# Redesigning a Three-Sided Grip: A Minibinder Against a DUF3014 Domain

The target is a DUF3014 domain-containing protein from Cellvibrionaceae, and the binder is a 72-residue minibinder.

Target sequence: MTKNKPEPTPQVVQPEVVEPVVIPDEVEEAVSESPAPVEPRPVEEPLLPTPPSLDGSDDEALAIVESLSPQLVQWLVPEEQVRKWVLVVDMLAAGKLPQRHKPIDFPMPGFAVQALGDDEYLAAETNSQRVTVLIDAVTAIPPRTLGRYYREWLPLLEKAYGELGKEDSFRVRMNEAVARILAVEDVDEEAVLVQPHVFYEYEDKSLEQKSALDKALWRMGKDNREKLQAYLKELKFYL

Starting binder sequence: RFRNRERLREALKFLAKAKGYDFSEDAIEEILEFLMDAEDENDFEDFIWFNPVNEEKFRKFLKMLQDFLDSV

Predicted complex (target, then binder):
């Protein structure tokens, strides 16, 4: 064991391994993230152009959706897309559902039940089928690409949100809406319904007292709900 | 016609009780929101899109409510 007088050291000189390390990281550390999704977007494709103003942004919004999810675009209403989506996000963050001014006109049949006797019901399996193609079309949008568009469009989204008289930012509200949807718990798919006249309601009051958002996600069915929630878990890393 | 949300809420609760309907507070608020803002059949279709209603019974209830309010 030698006693080195530390000098100071030769080892001080190390290696500026500095450089090699930096270079690889720069180049690719994008690459070293693990197994990226099986098909990384093909894609570093350029984004479609962002419109200069909120008014007149609808054509660009529809073009983006058409390029990313052609099936979804067929249900988008032609006007006020940004403002309508901002309203949807604000309502969902509060656990509510937008009853009017929807950005989507998606036709589906009314709610159906299967009678169990004794004025008890189960939700019909066909209720979840009402929305499967919509959920599939929404979740077909690659989350990374949607996040890139979200960040480019954020100034327009914030402008539309300010028109609602809100004092916080839309970005904060979007994160709240995502968290709110992710917080919806599973429900027993065999939970009994009753009809106290015009509505079907859960017999179990602890279920029925949940928000409109919780119950709507339950009515979508487990597969659709889980697919949407899984999509949002990935999407949130790009928002 | 529906200028006062609280008067409308009271009419809803009165008629619901008179008909033996046991609406939750959430159901009352959803119906109120619809009644304050609805303009046409598309708004009705949107309401039944989001709510698990028996459509025929709901239409009958809305007609009874309108008749009640017109008689007052």
């Amino acid at each position: 064991m030698t006693k080195n007088k530390p000098e100071p050291t030769p080892q001080v000189v190390q290696p500026e391994v500095v450089e090699p390390v930096v270079i690889p990281d720069e180049v690719e550390e994008a690459v070293s993230e693990s197994p990226a999704p099986v098909e990384p977007r093909p894609v570093e494709e350029p984004l479609l152009p962002t419109p200069p103003s909120l008014d007149g942004s609808d054509d660009e919004a529809l073009a983006i959706v058409e390029s990313l999810s052609p099936q979804l675009v067929q249900w988008l209403v032609p006007e006020e897309q940004v403002r309508k989506w901002v309203l949807v996000v604000d309502m969902l963050a509060a656990g509510k559902l937008p009853q009017r001014h929807k950005p989507i006109d998606f036709p589906m049949p009314g709610f159906a039940v299967q009678a169990l006797g004794d004025d008890e019901y189960l939700a019909a399996e066909t209720n979840s089928q009402r929305v499967t193609v919509l959920i599939d079309a929404v979740t077909a949008i690659p989350p990374r690409t949607l996040g890139r568009y979200y960040r480019e469009w954020l100034p327009l989204l914030e402008k539309a949100y300010g028109e609602l008289g809100k004092e916080d930012s839309f970005r904060v509200r979007m994160n709240e809406a995502v968290a709110r949807i992710l917080a919806v718990e599973d429900v027993d798919e065999e939970a009994v319904l009753v009809q106290p006249h015009v509505f079907y309601e859960y017999e179990d009051k602890s279920l029925e007292q949940k928000s409109a958002l919780d119950k709507a996600l339950w009515r979508m069915g487990k597969d659709n709900r889980e697919k949407l929630q899984a999509y949002l878990k990935e999407l949130k890393f790009y928002l | 016609r529906f200028r006062n949300r609280e008067r409308l809420r009271e009419a809803l609760k009165f008629l619901a009780k008179a008909k033996g309907y046991d609406f939750s507070e959430d159901a009352i608020e959803e119906i109120l929101e619809f009644l304050m803002d609805a303009e046409d059949e598309n708004d009705f279709e949107d309401f039944i899109w989001f709510n698990p209603v028996n459509e025929e019974k709901f239409r009958k209830f809305l007609k009874m409510l309108q008749d009640f309010l017109d008689s007052v």

All structures and outcomes described here are computed, not measured: each effect is a model's judgment of the interface, and whether any of these designs really binds is unknown.

## Round 1: P52G

The first change replaced P52, in a binder loop, with glycine. Against the starting design, which served as the first reference, P52G is predicted to improve binding. The proline ring had rested against the target's F111, Y200 and R219, and glycine gave up those side-chain contacts while keeping the backbone-to-backbone hydrogen bond with the target's Y200. Elsewhere, the binder's N42 gained a hydrogen bond to the target's D105, and D43 a salt bridge with K102. These new polar contacts may have outweighed the loss of the ring. P52G was carried forward into the new reference.

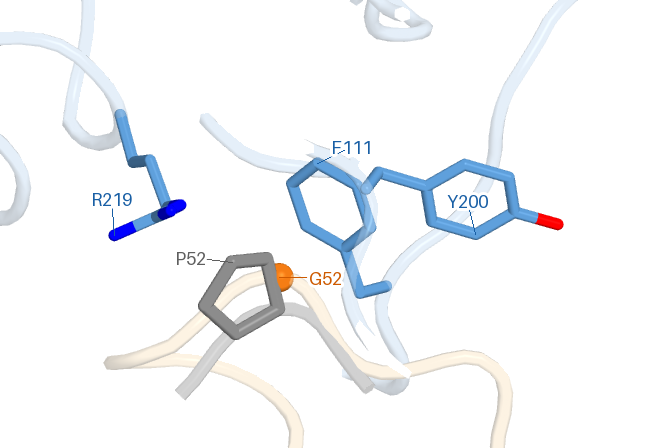
P52G in close-up, with the old side chain in gray, the new one in orange and the target's F111, Y200 and R219 in blue. Dashes in these pictures mark polar contacts in a single prediction; the description keeps to bonds found in a majority of the models.

## Round 2: A27S and V53E

Two binder positions changed together: A27 in helix 2 became serine, and V53 in a loop became glutamate. The pair is predicted to impair binding severely, so the reference stood. Both original side chains had lain against the target's F199, a greasy aromatic residue. With the changes in place, the model could no longer settle on a reliable arrangement of the complex, so there are no new contacts to read. A likely reason is that both replacements are more polar, and glutamate brings a charge to a hydrophobic contact. The round cannot divide the blame between them.

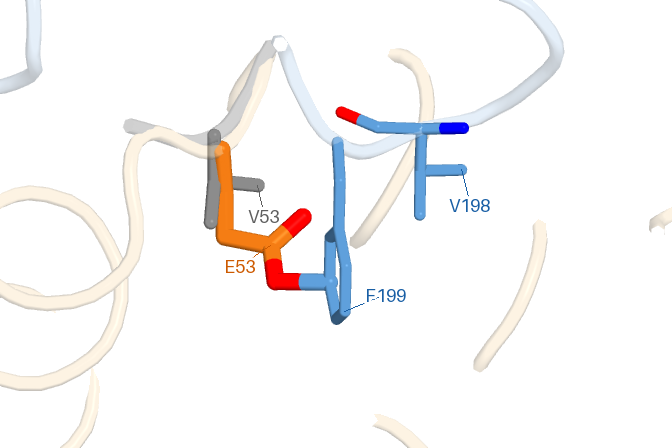
V53E beside the target's V198 and F199.

## Round 3: F50L

F50, in helix 3 of the binder, was changed to leucine. This is predicted to leave binding about where it was, and the reference was kept. F50 had touched the target's L97, M108 and A216, whereas L50 kept only L97. The hydrogen bond from the backbone of residue 50 to the target's R219 survived. Leucine is smaller but still hydrophobic, which may be why the lost contacts cost so little.

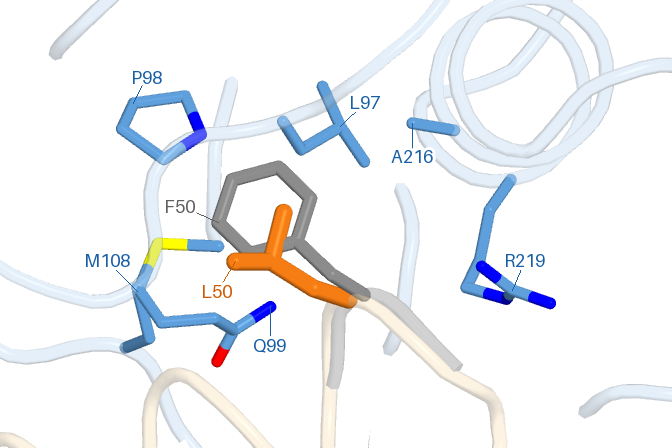
F50L with the target's L97, P98, Q99, M108, A216 and R219.

## Round 4: E33Y and N51W

Here E33 in helix 2 became tyrosine and N51 in helix 3 became tryptophan. Together they are expected to hurt binding, and neither was adopted. Y33 looked productive: where E33 had made only marginal contact with the target's Q99, the tyrosine lay against Q99 and R100 and hydrogen-bonded to R100. At position 51, however, the contact with the target's F199 and the backbone hydrogen bond to R219 both disappeared, replaced by contacts with L97 and A212. The binder's W49 also lost its contact with A216. The bulk of tryptophan may have displaced a well-fitted asparagine, though the paired changes leave this open.

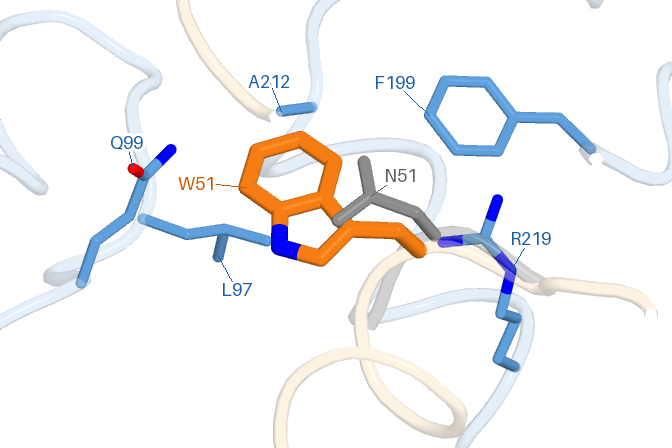
N51W with the target's L97, Q99, F199, A212 and R219.

## Round 5: E39M and F58Y

E39, in a binder loop, was changed to methionine, and F58, in helix 4, to tyrosine. The combination is predicted to weaken binding greatly, so the reference did not move. E39 had no lasting contact with the target at this stage, while F58 rested on the target's V198. The model gave no dependable placement for the altered binder. Tyrosine differs from phenylalanine by one hydroxyl group, and that added polarity beside a valine is a possible cause, but E39M cannot be ruled out.

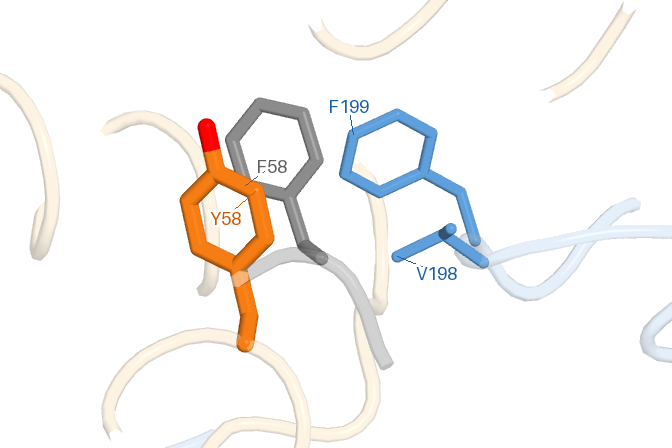
F58Y near the target's V198 and F199.

## Round 6: E33R and F58D

Position 33 changed to arginine and position 58 to aspartate. This pair, too, is expected to hurt binding badly, and the reference remained in force. E33 had only grazed the target's Q99, whereas F58 had a hydrophobic contact with V198. Again the predicted complex was too uncertain for its contacts to be interpreted. Aspartate is small and charged, a poor substitute for an aromatic ring against valine, which makes F58D a plausible source of the damage, though not an isolated one.

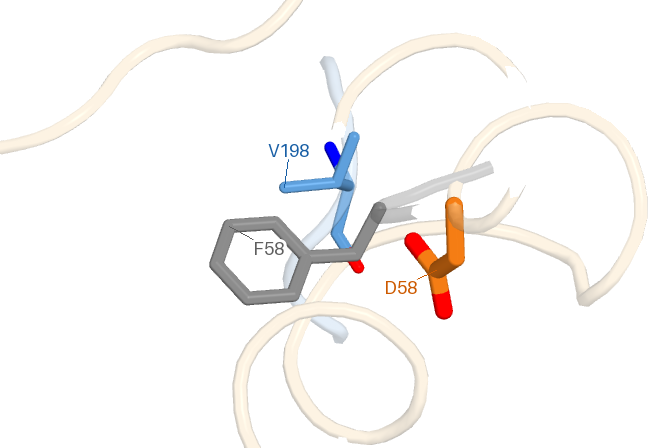
F58D, laid onto the earlier design's pose, beside the target's V198.

## Round 7: E33L and N54Y

E33 was changed to leucine, and N54, in a loop, to tyrosine. Binding is predicted to be impaired by the pair, which was set aside. L33 made firmer contact with the target's Q99 than glutamate had. Y54 still touched Q195 and Y200 and kept its backbone pairing with V198, but the hydrogen bond that N54 had made to Y200 was gone. The binder's K57 gained hydrogen bonds to Q195 and to the backbone of H197, while W49 lost contact with A216. The missing hydrogen bond at position 54 may have mattered, but the mixed contacts do not settle the question.

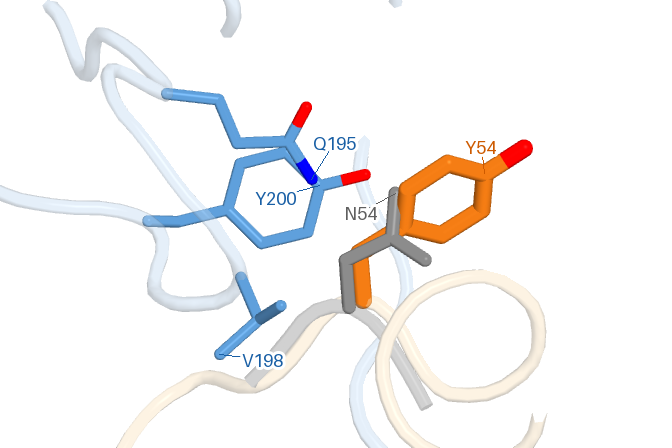
N54Y with the target's Q195, V198 and Y200.

## Round 8: E30A and N54D

In helix 2, E30 became alanine, and in the loop N54 became aspartate. The two together are predicted to improve binding. E30 had made only slight contact with the target's Q99, whereas A30 lay against F199. D54 kept the asparagine's contacts, including the hydrogen bond to Y200 and the backbone pairing with V198, and added a hydrogen bond to Q195. The binder's K57 also formed a hydrogen bond to Q195, and D22 a backbone pairing with P196. Removing a charge near F199 and adding a polar contact at Q195 both fit the gain, but their shares are unknown. Both changes joined P52G in the reference.

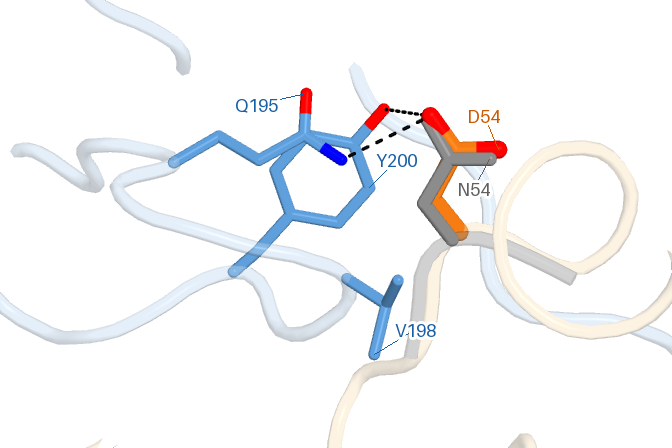
N54D with the target's Q195, V198 and Y200.

## Round 9: W49F and F50S

Two neighboring aromatic residues in helix 3 were altered: W49 to phenylalanine and F50 to serine. The double change is expected to hurt binding, and the reference was retained. F49 kept contact with the target's M108, P109, V131 and R219 and added F111 and N127, but it lost A216, M220 and the tryptophan side chain's hydrogen bond to the backbone of N127. S50 lost its contacts with L97 and A216, keeping only the backbone hydrogen bond to R219. The small, polar serine leaves a hydrophobic site largely unfilled, which may explain the result, although W49F changed contacts as well.

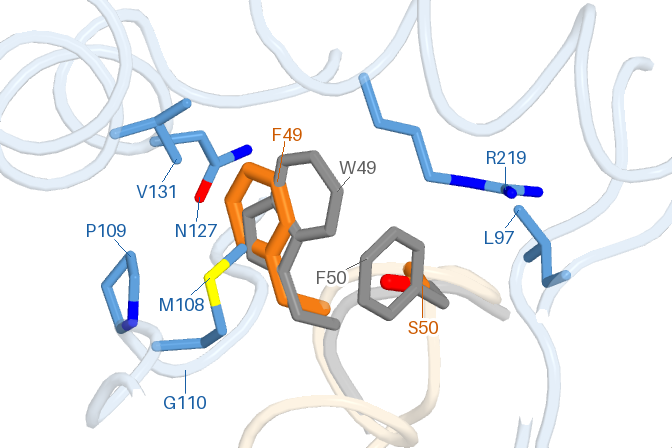
W49F and F50S with the target's L97, M108, P109, G110, N127, V131 and R219.

## Round 10: E33D and F58E

E33 was shortened to aspartate, and F58 was exchanged for glutamate. A severe loss of binding is predicted, so neither change was kept. E33 had little contact with the target to lose, merely brushing Q99, while F58 again gave up its place against V198. No trustworthy arrangement emerged from the model. Since E33D preserves the negative charge, the new charge at position 58 is the likelier cause, but this remains an inference.

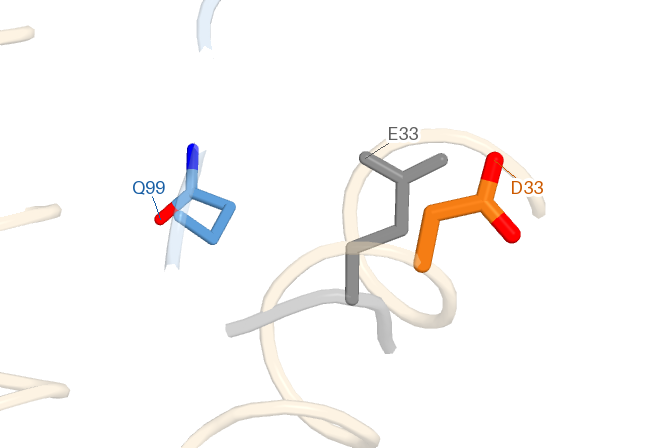
E33D, laid onto the earlier design's pose, near the target's Q99.

## Round 11: D22V

D22, in a binder loop, was changed to valine on its own. The predicted effect on binding is negligible, and the reference was unchanged. The residue's one listed contact, a backbone-to-backbone hydrogen bond with the target's P196, was the same before and after. Because that contact does not depend on the side chain, the neutral outcome is unsurprising.

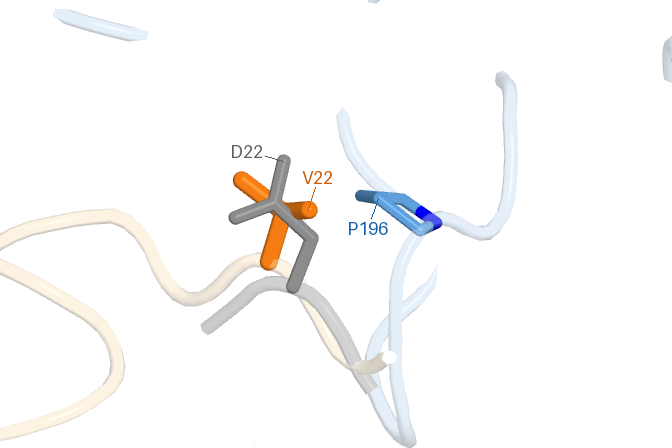
D22V beside the target's P196.

## Round 12: E39Q and W49L

E39 became glutamine and W49 became leucine. Together they are predicted to impair binding severely, and the reference held. E39 had by now formed a salt bridge with the target's R100, and the uncharged Q39 kept only a faint contact there. L49 touched M108, F111 and N127 but lost P109, V131, A216, R219, M220 and the hydrogen bond to the backbone of N127. The binder's F23 and A30 also lost contacts, with H197 and F199 respectively. Loss of charge at one site and of aromatic surface at the other could each have contributed.

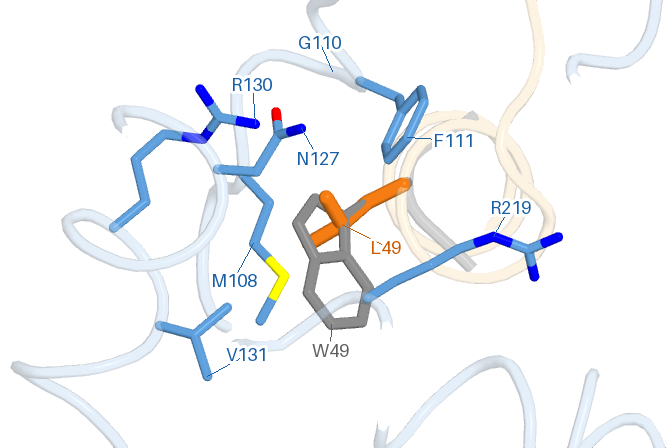
W49L with the target's M108, G110, F111, N127, R130, V131 and R219.

## Round 13: D43L and F47W

Both changes fell in helix 3: D43 to leucine and F47 to tryptophan. The pair is expected to hurt binding greatly and was not carried forward. L43 lost the salt bridge with the target's K102, leaving only weak contact with K102 and Q99. W47 still rested on F199, as F47 had. The lost charge pairing is the clearest difference, yet it may not account for so large a drop, and the larger ring at position 47 remains a suspect.

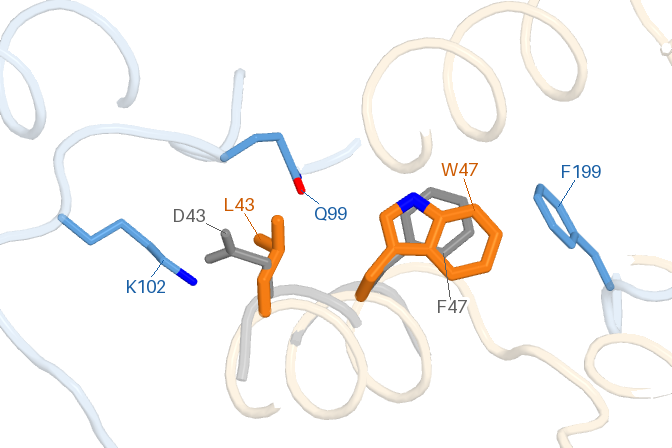
D43L and F47W with the target's Q99, K102 and F199.

## Round 14: A27L and F50L

A27 and F50 were both changed to leucine. Binding is predicted to suffer badly, and the reference stayed in place. L27 still touched the target's F199, and L50 kept L97 and its backbone hydrogen bond to R219 while losing A216. Further away, A30 lost F199, F58 lost V198, and D22 lost its backbone pairing with P196. F50L alone had been nearly neutral in an earlier reference, so the added bulk at position 27 is a reasonable suspect, though the two changes may also have acted together.

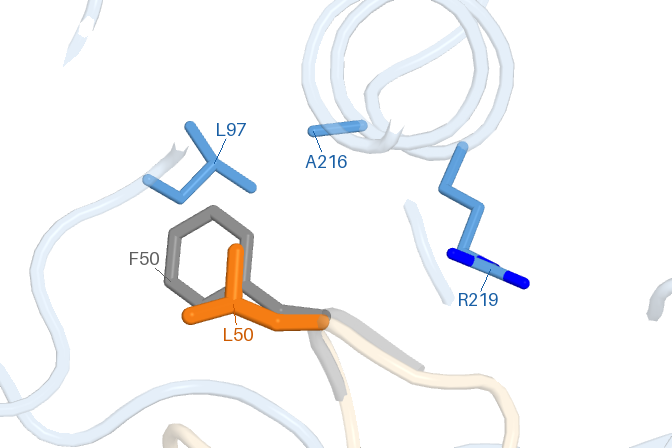
F50L with the target's L97, A216 and R219.

## Round 15: S24G

S24, a loop residue, was changed to glycine. The change is predicted to make no real difference, and the reference was kept. The serine had made only passing contact with the target's H197 and E201, and the glycine made none that lasted. With so little contact at stake, there was little to lose.

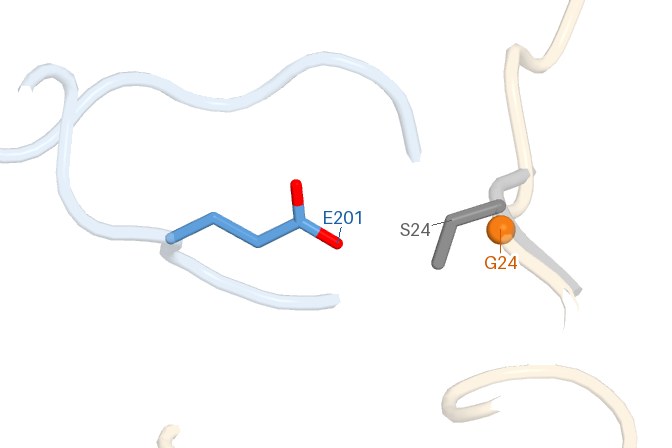
S24G near the target's E201.

## Round 16: K57Y

K57, in helix 4, was changed to tyrosine. This single change is predicted to impair binding, so lysine was retained. K57 had both touched and hydrogen-bonded to the target's Q195, whereas Y57 turned to H197 and V198. The binder's Y21 lost V198, A30 lost F199, and D22 lost its pairing with P196. The aromatic contacts apparently did not make up for the lost polar contact and the changes around it.

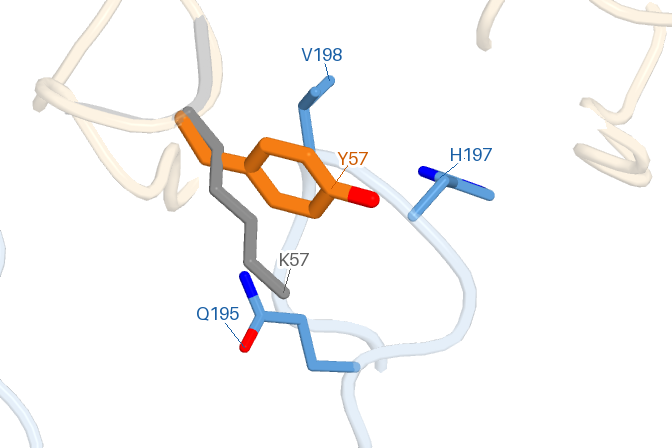
K57Y with the target's Q195, H197 and V198.

## Round 17: A27Q and W49F

A27 was changed to glutamine and W49 to phenylalanine. The combination is predicted to improve binding. Q27 kept contact with the target's F199 and added hydrogen bonds to H197 and E201. F49 gave up A216 and the hydrogen bond to the backbone of N127, but it held M108, P109, V131, R219 and M220 and gained F111 and N127. There were costs: A30 lost F199, F50 lost L97, and D40 came close to the like-charged D105. The new hydrogen bonds from Q27 offer a plausible reason for the gain, but the round does not isolate them. Both changes were adopted.

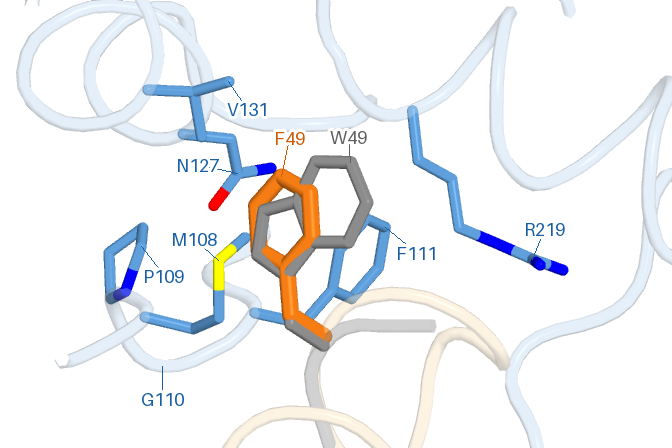
W49F with the target's M108, P109, G110, F111, N127, V131 and R219.

## The resulting design

The best design overall was the one from round 17, carrying A27Q, E30A, W49F, P52G and N54D. It is predicted to bind far better than the starting design.

Final binder sequence: RFRNRERLREALKFLAKAKGYDFSEDQIEAILEFLMDAEDENDFEDFIFFNGVDEEKFRKFLKMLQDFLDSV

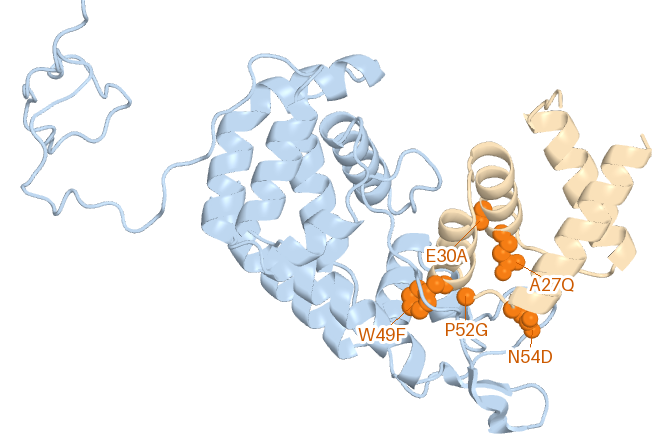
The whole final complex, with the target in pale blue, the binder in pale orange and the side chains that differ from the start shown as orange spheres.

## What this target wants from a binder

The predictions favor a hydrophobic core framed by polar contacts. Around the target's F199 and V198, the binder's Y21, F23, I31, F47, V53 and F58 supply greasy surface. Position 58 seems to call for phenylalanine: tyrosine, aspartate and glutamate all appeared in badly weakened designs, though always with a second change. V53E and F47W also carry warnings, again from paired changes.

Position 27 faces F199 but also lies within reach of H197 and E201. Glutamine is favored there, while serine and leucine appeared only in losing pairs.

Near M108, P109 and V131, position 49 appears to need an aromatic side chain. Phenylalanine featured in one losing pair and one winning pair, so its partner mattered, while leucine came with a severe loss. Position 50 tolerated leucine when changed alone, but serine there is a doubtful choice.

At the polar edge, the models favor acidic residues facing K102, at positions 43 and 46, and aspartate at 54, where it can reach Q195 and Y200. Lysine at 57 is better supported than tyrosine, having been tested alone. Glycine at 52 is the most clearly supported gain, since it too was tested alone. Positions 22 and 24 look permissive toward the single changes tried.

Most of all, the predictions advise against placing charge on the V198 and F199 surface, giving up the acidic partners of K102, or assuming that a larger side chain will bind better simply because it touches more.